User: The target is the bacterial cell division protein ZapA.

Target sequence: MGKKVEVTILNQPFTFVGDDEERITRAARFIDERIKEVTREYSIVNTLNAIIMAMMSVADEYLEVRDRAEKVEHQALRLIQKVEELDVPCGVRDR

Starting antibody Fv, numbered sequentially along each chain: VH: DVQLQESGPGLVKPSQSLSLTCTVTGYSITGYALWNWIRQFPGNELEWMGYINDDGDTFYNPSLKSRISITRDTSKNQFFLQLNPVTTEDTATYYCARVQYGIDAFDYWGQGTLVTVSA VL: DIKMTQSPSLMSASPGEKVTMTCSASSSVNSVYWYQQKPRSSPKPWIYLTSNLASGVPARFSGSGSGTSYSLTISSMEAEDAATYYCQQNFELPITFGAGTKLEIK

Predicted structure:
């Protein structure tokens, strides 16, 4: 069971329950900053619309990062295979 | 507490410029909020005119876009309305009002100032 | 622009009566805001986010609605409730207000 963590988003208090207080606080700050960015950039007055726009912005970023991580993982697996193909008993001892 | 107060001339001639000041006390206009001008016509219809935000960016009602300018002086904690040129149809009571993000309502209004546009 | 249409324009109620006034949006919005205005005074925030009472608003007031149809209700009219009530949307710019419902005490 997690502990209660109180954070502030859009000048409003919220309580979350989790095991990692520092991570919950970082996430709340990240979301609050993203909402502020979108409200200013797109001239949004409606809070629900600002939250939705911020969620779309974060989701887009997540998908981009996820796709990049999958490409890196794929390249890493190919590298491991190539290393395993070259991992024959070494007949040369090098100094 | 937060207070807003409008000031400026109450009588303006047609084709001239209307200039109003909103003086804010109890809250910085660089705080996370929108600073709005709203007017109320003699028939009691309310019209949102536009805002200036905490970063100094503006958005105007398209009905006024070529005639309106909203500016601010952060050192005096004031923001301003300029409407140019005016006609008799701009006769109204002018309010300044705050929107605080997260609440979204106009939570503080000035007392209003009547501006009459007459020859 | 989203047009806010309030009905009725004028209504009267006796003390103790239930009062309901409506606010219709020309296209769907996600919330409306209500203001009370008495003569020679600026509008006061009354209900925000459709159903939340502003500070100092008596519990006899309530707000409801969704989409294009919203209402303000007074469960039991009191003389001090006589005022003009405006609804407002901020779903898109420009921010727009209804023309108001003037509520009188009989």
């Amino acid at each position: 069971m997690g502990k209660k963590v109180e954070v502030t988003i859009l000048n409003q208090p919220f309580t979350f329950v989790g095991d990692d207080e520092e991570r919950i606080t970082r996430a709340a700050r990240f979301i609050d900053e993203r909402i502020k960015e979108v409200t200013r950039e797109y001239s949004i007055v409606n809070t629900l619309n600002a939250i939705i726009m911020a969620m779309m912005s974060v989701a887009d970023e997540y998908l981009e990062v996820r796709d990049r991580a999958e490409k890196v993982e794929h390249q890493a697996l190919r590298l491991i295979q190539k290393v395993e193909e070259l991992d024959v008993p070494c007949g040369v001892r090098d100094r | 507490d937060v207070q807003l107060q409008e000031s400026g001339p109450g009588l303006v001639k047609p084709s001239q410029s209307l200039s109003l000041t909103c003086t804010v006390t109890g809250y910085s206009i660089t705080g996370y909020a929108l600073w709005n001008w709203i007017r109320q016509f003699p028939g009691n219809e309310l019209e949102w005119m536009g805002y200036i935000n905490d970063d100094g960016d503006t958005f105007y009602n398209p009905s006024l876009k070529s005639r309106i300018s909203i500016t601010r002086d952060t050192s005096k904690n004031q923001f301003f309305l300029q409407l140019n040129p005016v006609t008799t149809e701009d006769t109204a009571t002018y309010y300044c009002a705050r929107v605080q993000y997260g609440i979204d309502a106009f939570d503080y209004w000035g007392q209003g100032t009547l501006v009459t546009v007459s020859a | 622009d989203i047009k806010m249409t309030q009905s009725p324009s004028l209504m009267s109620a006796s003390p103790g009566e239930k009062v309901t006034m409506t606010c219709s949006a020309s296209s769907s919005v996600n919330s409306v805001y209500w203001y009370q205005q008495k003569p020679r005074s600026s509008p006061k925030p009354w209900i925000y986010l459709t159903s939340n009472l502003a500070s100092g608003v008596p519990a006899r007031f309530s707000g409801s609605g969704s989409g294009t149809s919203y209402s303000l209700t007074i469960s039991s009219m009191e003389a001090e409730d006589a005022a003009t009530y405006y609804c407002q949307q901020n779903f898109e710019l420009p921010i727009t207000f209804g023309a108001g419902t003037k509520l009188e005490i009989k």

Expert: All structures here are predictions, and each verdict on binding is computed from them, not measured.

User: Is heavy-chain G102H/D104H an upgrade?

Expert: No, a large predicted downgrade, so the starting design remains the parent. In CDR-H3, the G102 backbone hydrogen-bonds to target T47, while D104 packs against target N46 and T47 and hydrogen-bonds to T47, including its backbone. The histidine design has no reliable placement; the rings may crowd this polar fit.

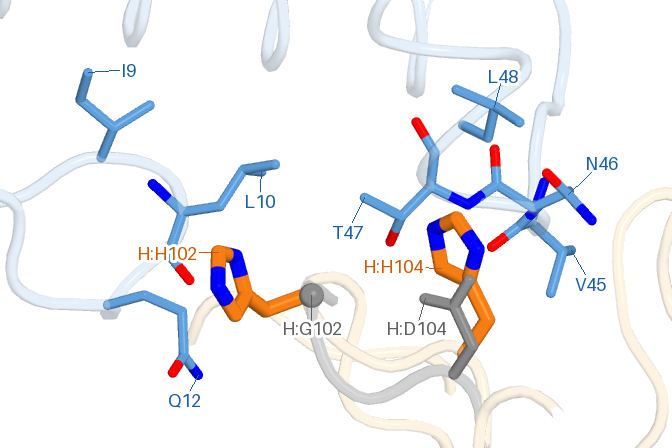
Heavy-chain G102H/D104H laid onto the parent's pose near target N46 and T47, with old side chains gray, new ones orange and target residues blue. In every panel, a dashed line is a polar contact in that particular model; the text counts only contacts that most of the models share.

User: If I introduce heavy-chain L34F with light-chain N90S, does binding go down?

Expert: Yes, predicted binding drops sharply. Both original residues touch target V45, and N90, in CDR-L3, also hydrogen-bonds to target N46. No convincing complex emerges. Phenylalanine might be too bulky, or serine too short.

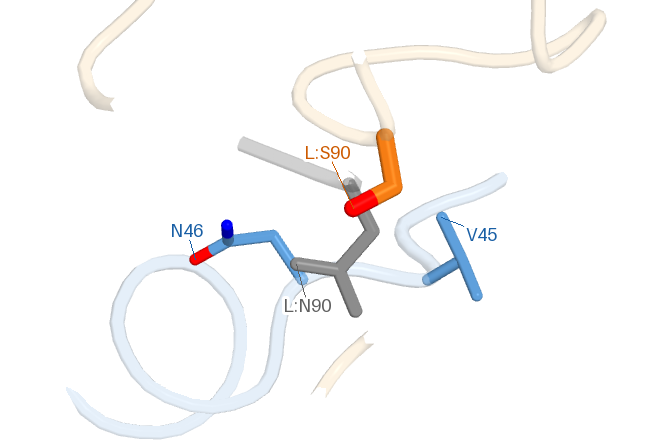
Light-chain N90S beside target V45 and N46.

User: Can I order heavy-chain N53Y with light-chain F91S without worrying about losing binding?

Expert: No, binding likely drops a long way. N53 only grazes target R40, but F91 rests against target N49 and hydrogen-bonds to it through the backbone. Losing that ring could matter, though the design's pose is too uncertain to apportion blame.

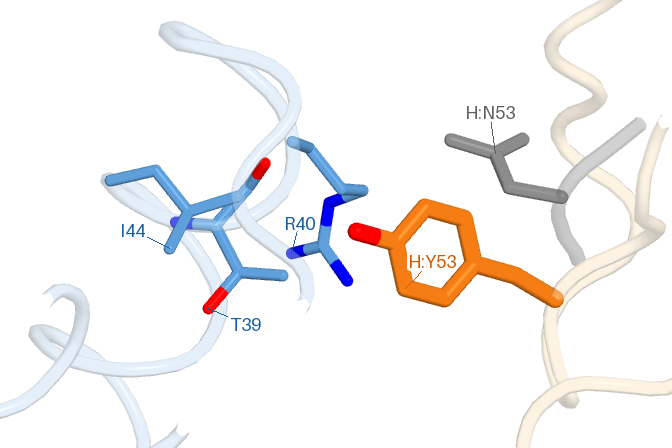
Heavy-chain N53Y near target T39, R40 and I44.

User: What would you expect heavy-chain Y32K/G102P to do to binding strength?

Expert: Probably weaken it. Y32, in CDR-H1, packs against target K36; lysine instead touches target N11 and brings positive charge near K36, a likely repulsion. Proline touches target Q12 but lacks glycine's hydrogen bond to T47. Heavy-chain D55 also loses its packing and salt bridge with target R40.

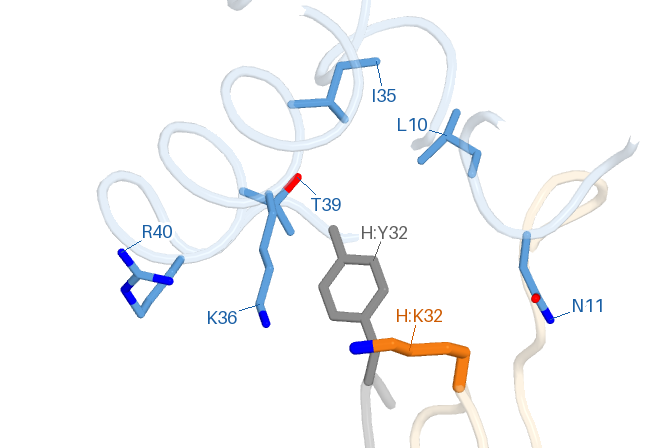
Heavy-chain Y32K near target N11, K36 and R40.

User: I'm thinking about heavy-chain D104Q with light-chain I95W. Worth it?

Expert: Probably not; binding is predicted to fall steeply, with no dependable pose. Glutamine is longer than aspartate and neutral, so it may miss the hydrogen bonds to target T47. I95 just brushes target V45, where tryptophan may not fit.

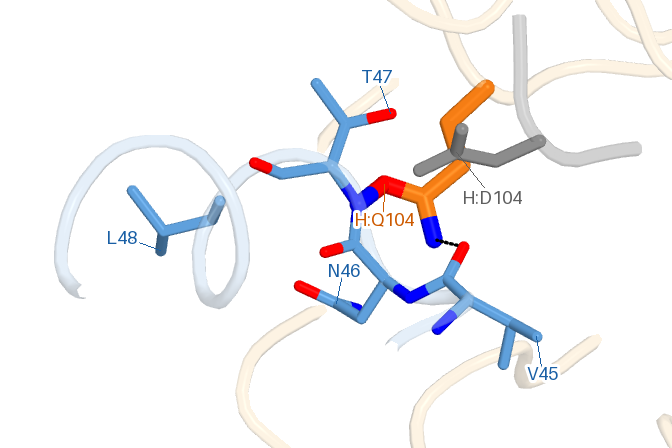
Heavy-chain D104Q beside target N46 and T47.

User: Heavy-chain Y51F with light-chain N90F would impair recognition of the target. True?

Expert: True, predicted recognition is badly impaired, and the antibody cannot be placed confidently. Both original residues pack against target V45. Position 51 loses only a hydroxyl, whereas position 90 trades the amide that hydrogen-bonds to target N46 for a bulky ring, making it the likelier cause.

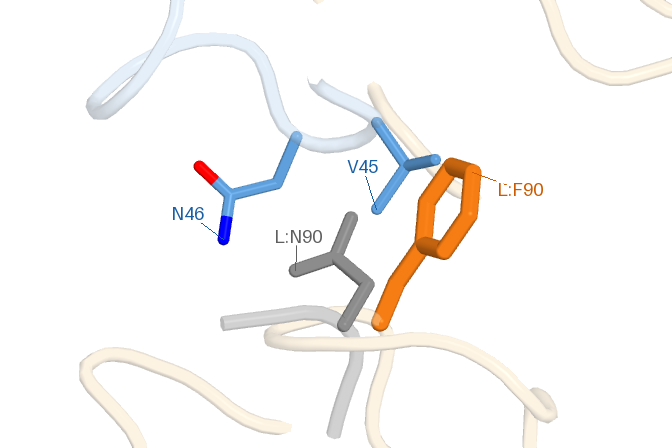
Light-chain N90F beside target V45 and N46.

User: Is heavy-chain Y101F with light-chain N52K an upgrade?

Expert: Yes, a predicted upgrade, and this design becomes the parent. Y101 packs against target T39; phenylalanine also reaches target I44 and V45, plausibly suiting their nonpolar side chains. Position 52, in CDR-L2, has no consistent target contact before or after, but an indirect contribution remains possible.

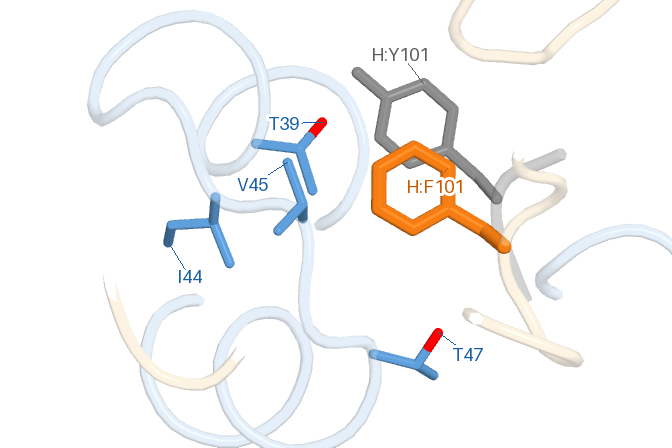
Heavy-chain Y101F near target T39, I44 and V45.

User: If I add light-chain N90L/F91V, does binding go down?

Expert: Yes, it falls heavily in the prediction, which finds no trustworthy pose. Leucine roughly matches asparagine in size but cannot replace its side-chain hydrogen bonding at target N46, and valine offers target N49 less surface than phenylalanine.

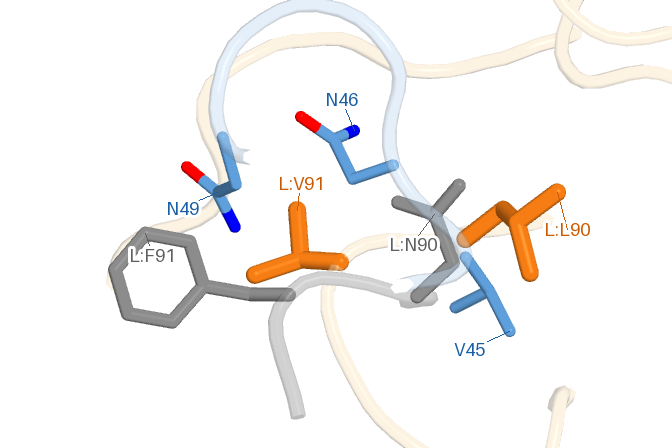
Light-chain N90L/F91V near target V45, N46 and N49.

User: Can I order heavy-chain Y32H/L34M without risking binding?

Expert: Yes, predicted binding holds steady, though the parent stays. Histidine touches target N11 instead of K36, and flexible methionine preserves leucine's contact with target V45. Heavy-chain F101 gains target T47 while light-chain N90 loses V45, so the shifts may cancel.

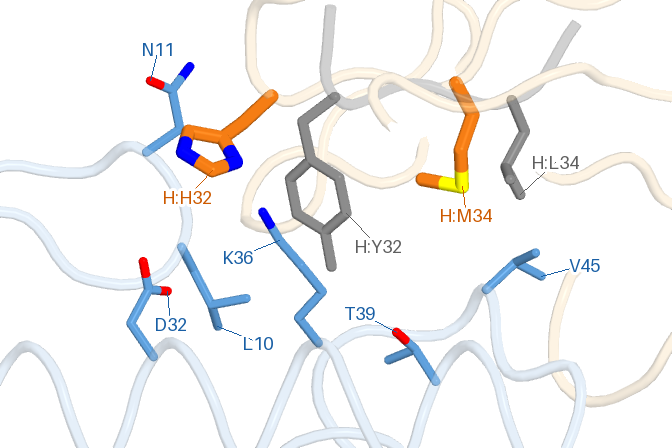
Heavy-chain Y32H/L34M near target N11, K36 and V45.

User: What should light-chain N90A/F91R do to binding, if anything?

Expert: Probably weaken it greatly; the modelled complex is unreliable. Alanine removes the amide that engages target N46, and arginine replaces the ring against target N49 with a long, charged side chain. Either could disrupt CDR-L3's fit.

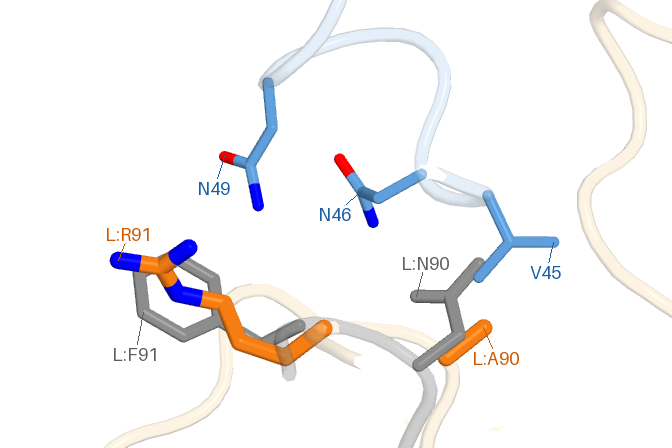
Light-chain N90A/F91R near target V45, N46 and N49.

User: Is heavy-chain Y32F/A33V worth it?

Expert: Probably, yes. A gain in binding is predicted, making this the new parent. Phenylalanine keeps tyrosine's contact with target K36, adds target L10 and T39, and hydrogen-bonds through its backbone to target N11, although heavy-chain F101 loses target I44. A less polar ring may sit better here. Neither alanine nor valine at 33 steadily contacts the target, but valine could help shape the loop.

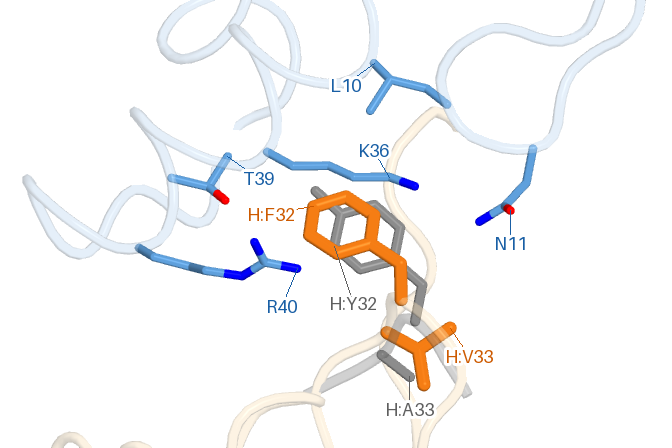
Heavy-chain Y32F/A33V near target L10, N11, K36 and T39.

User: Heavy-chain L34F/Y51R would impair recognition. True?

Expert: True, severe impairment is predicted, with no clear binding position. L34 and Y51 both lie against target V45. Extra bulk at 34, or a charge at 51 beside that nonpolar side chain, could spoil the packing.

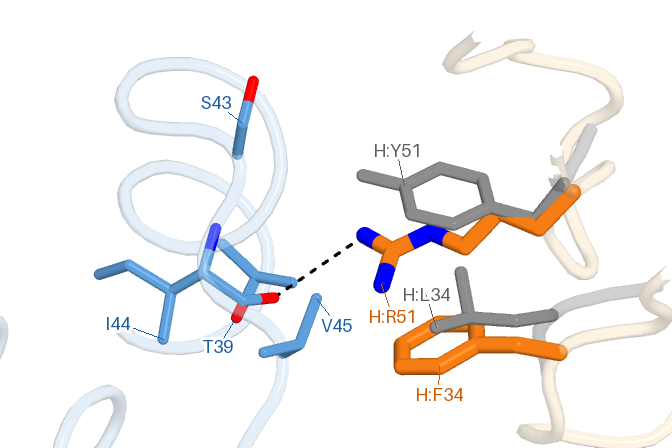
Heavy-chain L34F/Y51R near target S43, I44 and V45.

User: Is heavy-chain F59P/F101Y an upgrade?

Expert: Yes, predicted binding improves, and the parent now carries both substitutions. Proline, in CDR-H2, keeps phenylalanine's contact with target S43. The restored tyrosine still packs against target T39 and V45 and adds a hydrogen bond to the target's I44 backbone. The gain comes despite losing heavy-chain F32's bond to N11, heavy-chain D55's salt bridge with R40 and light-chain L93's contact with V45. Since the opposite swap at 101 also accompanies a gain, the preferred ring may depend on its surroundings, or the partner substitutions may be responsible.

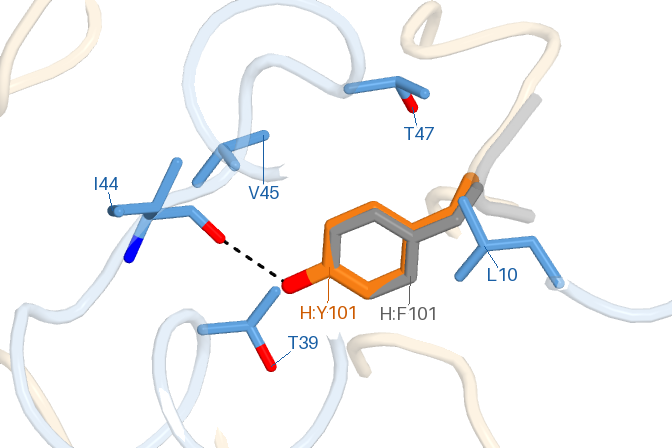
Heavy-chain F101Y near target T39, I44 and V45.

User: If I introduce heavy-chain D54P/Y101F, does binding go down?

Expert: Yes, it is expected to drop. Proline removes D54's salt bridge with target R40, though heavy-chain D55 regains its own. Phenylalanine keeps the packing on target T39 and V45 but loses the hydrogen bond to I44. Either loss could contribute.

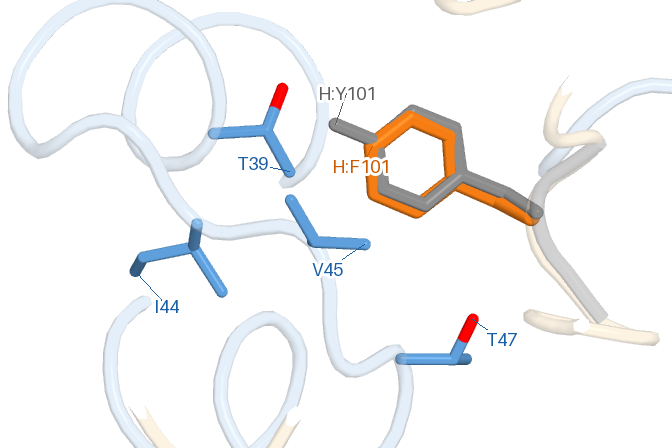
Heavy-chain Y101F beside target T39, I44 and V45.

User: Can I safely order heavy-chain Y101H with light-chain L93Y?

Expert: No, binding likely drops substantially. Histidine only skims target T39, I44, V45 and T47, losing tyrosine's packing and hydrogen bond. At light-chain 93, leucine touches target S43, while tyrosine finds no stable contact.

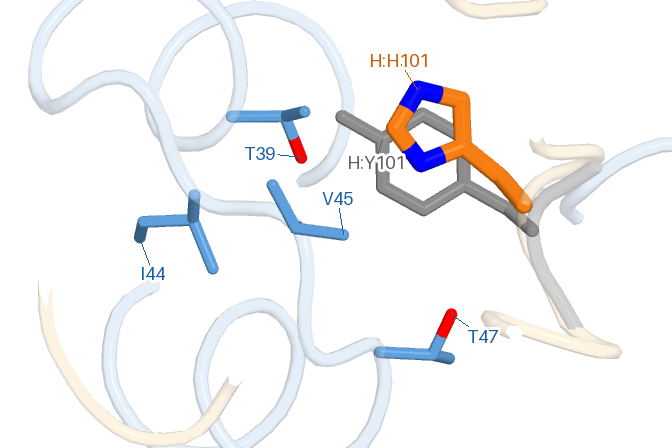
Heavy-chain Y101H near target T39, I44, V45 and T47.

User: Which design is best overall, and what does this target want?

Expert: The best carries heavy-chain Y32F/A33V/F59P and light-chain N52K, with Y101 restored. Its predicted binding is far better than the starting design's, and confidence in its interface is moderate.

Final sequence: VH: DVQLQESGPGLVKPSQSLSLTCTVTGYSITGFVLWNWIRQFPGNELEWMGYINDDGDTPYNPSLKSRISITRDTSKNQFFLQLNPVTTEDTATYYCARVQYGIDAFDYWGQGTLVTVSA VL: DIKMTQSPSLMSASPGEKVTMTCSASSSVNSVYWYQQKPRSSPKPWIYLTSKLASGVPARFSGSGSGTSYSLTISSMEAEDAATYYCQQNFELPITFGAGTKLEIK

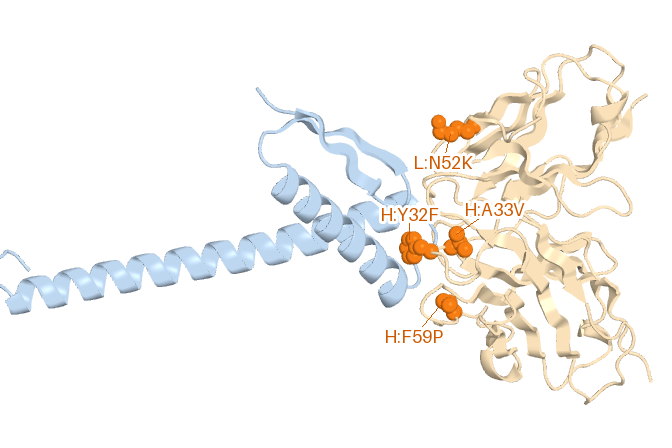
The final complex, with the target pale blue, the binder pale orange and side chains differing from the start as orange spheres.

The predictions favor a close grip on the target's S43 to N49 stretch. Keep heavy-chain G102 and D104 for hydrogen bonds to T47, and light-chain N30, N90 and F91 for those to N46 and N49. Surround target V45 with hydrophobic surface, as heavy-chain L34 and Y51 and light-chain I95 do, and keep heavy-chain P59 and light-chain L93 against S43.

Nearby, they favor phenylalanine at heavy-chain 32 against target L10, K36 and T39, tyrosine or phenylalanine at heavy-chain 101, and an acidic side chain such as heavy-chain D54 facing target R40.

Because substitutions come in pairs, individual effects remain inferences. Still, the predictions argue against positive charge beside target K36, extra bulk around V45, histidine at heavy-chain 101, and replacing heavy-chain G102 or D104 or light-chain N90 or F91.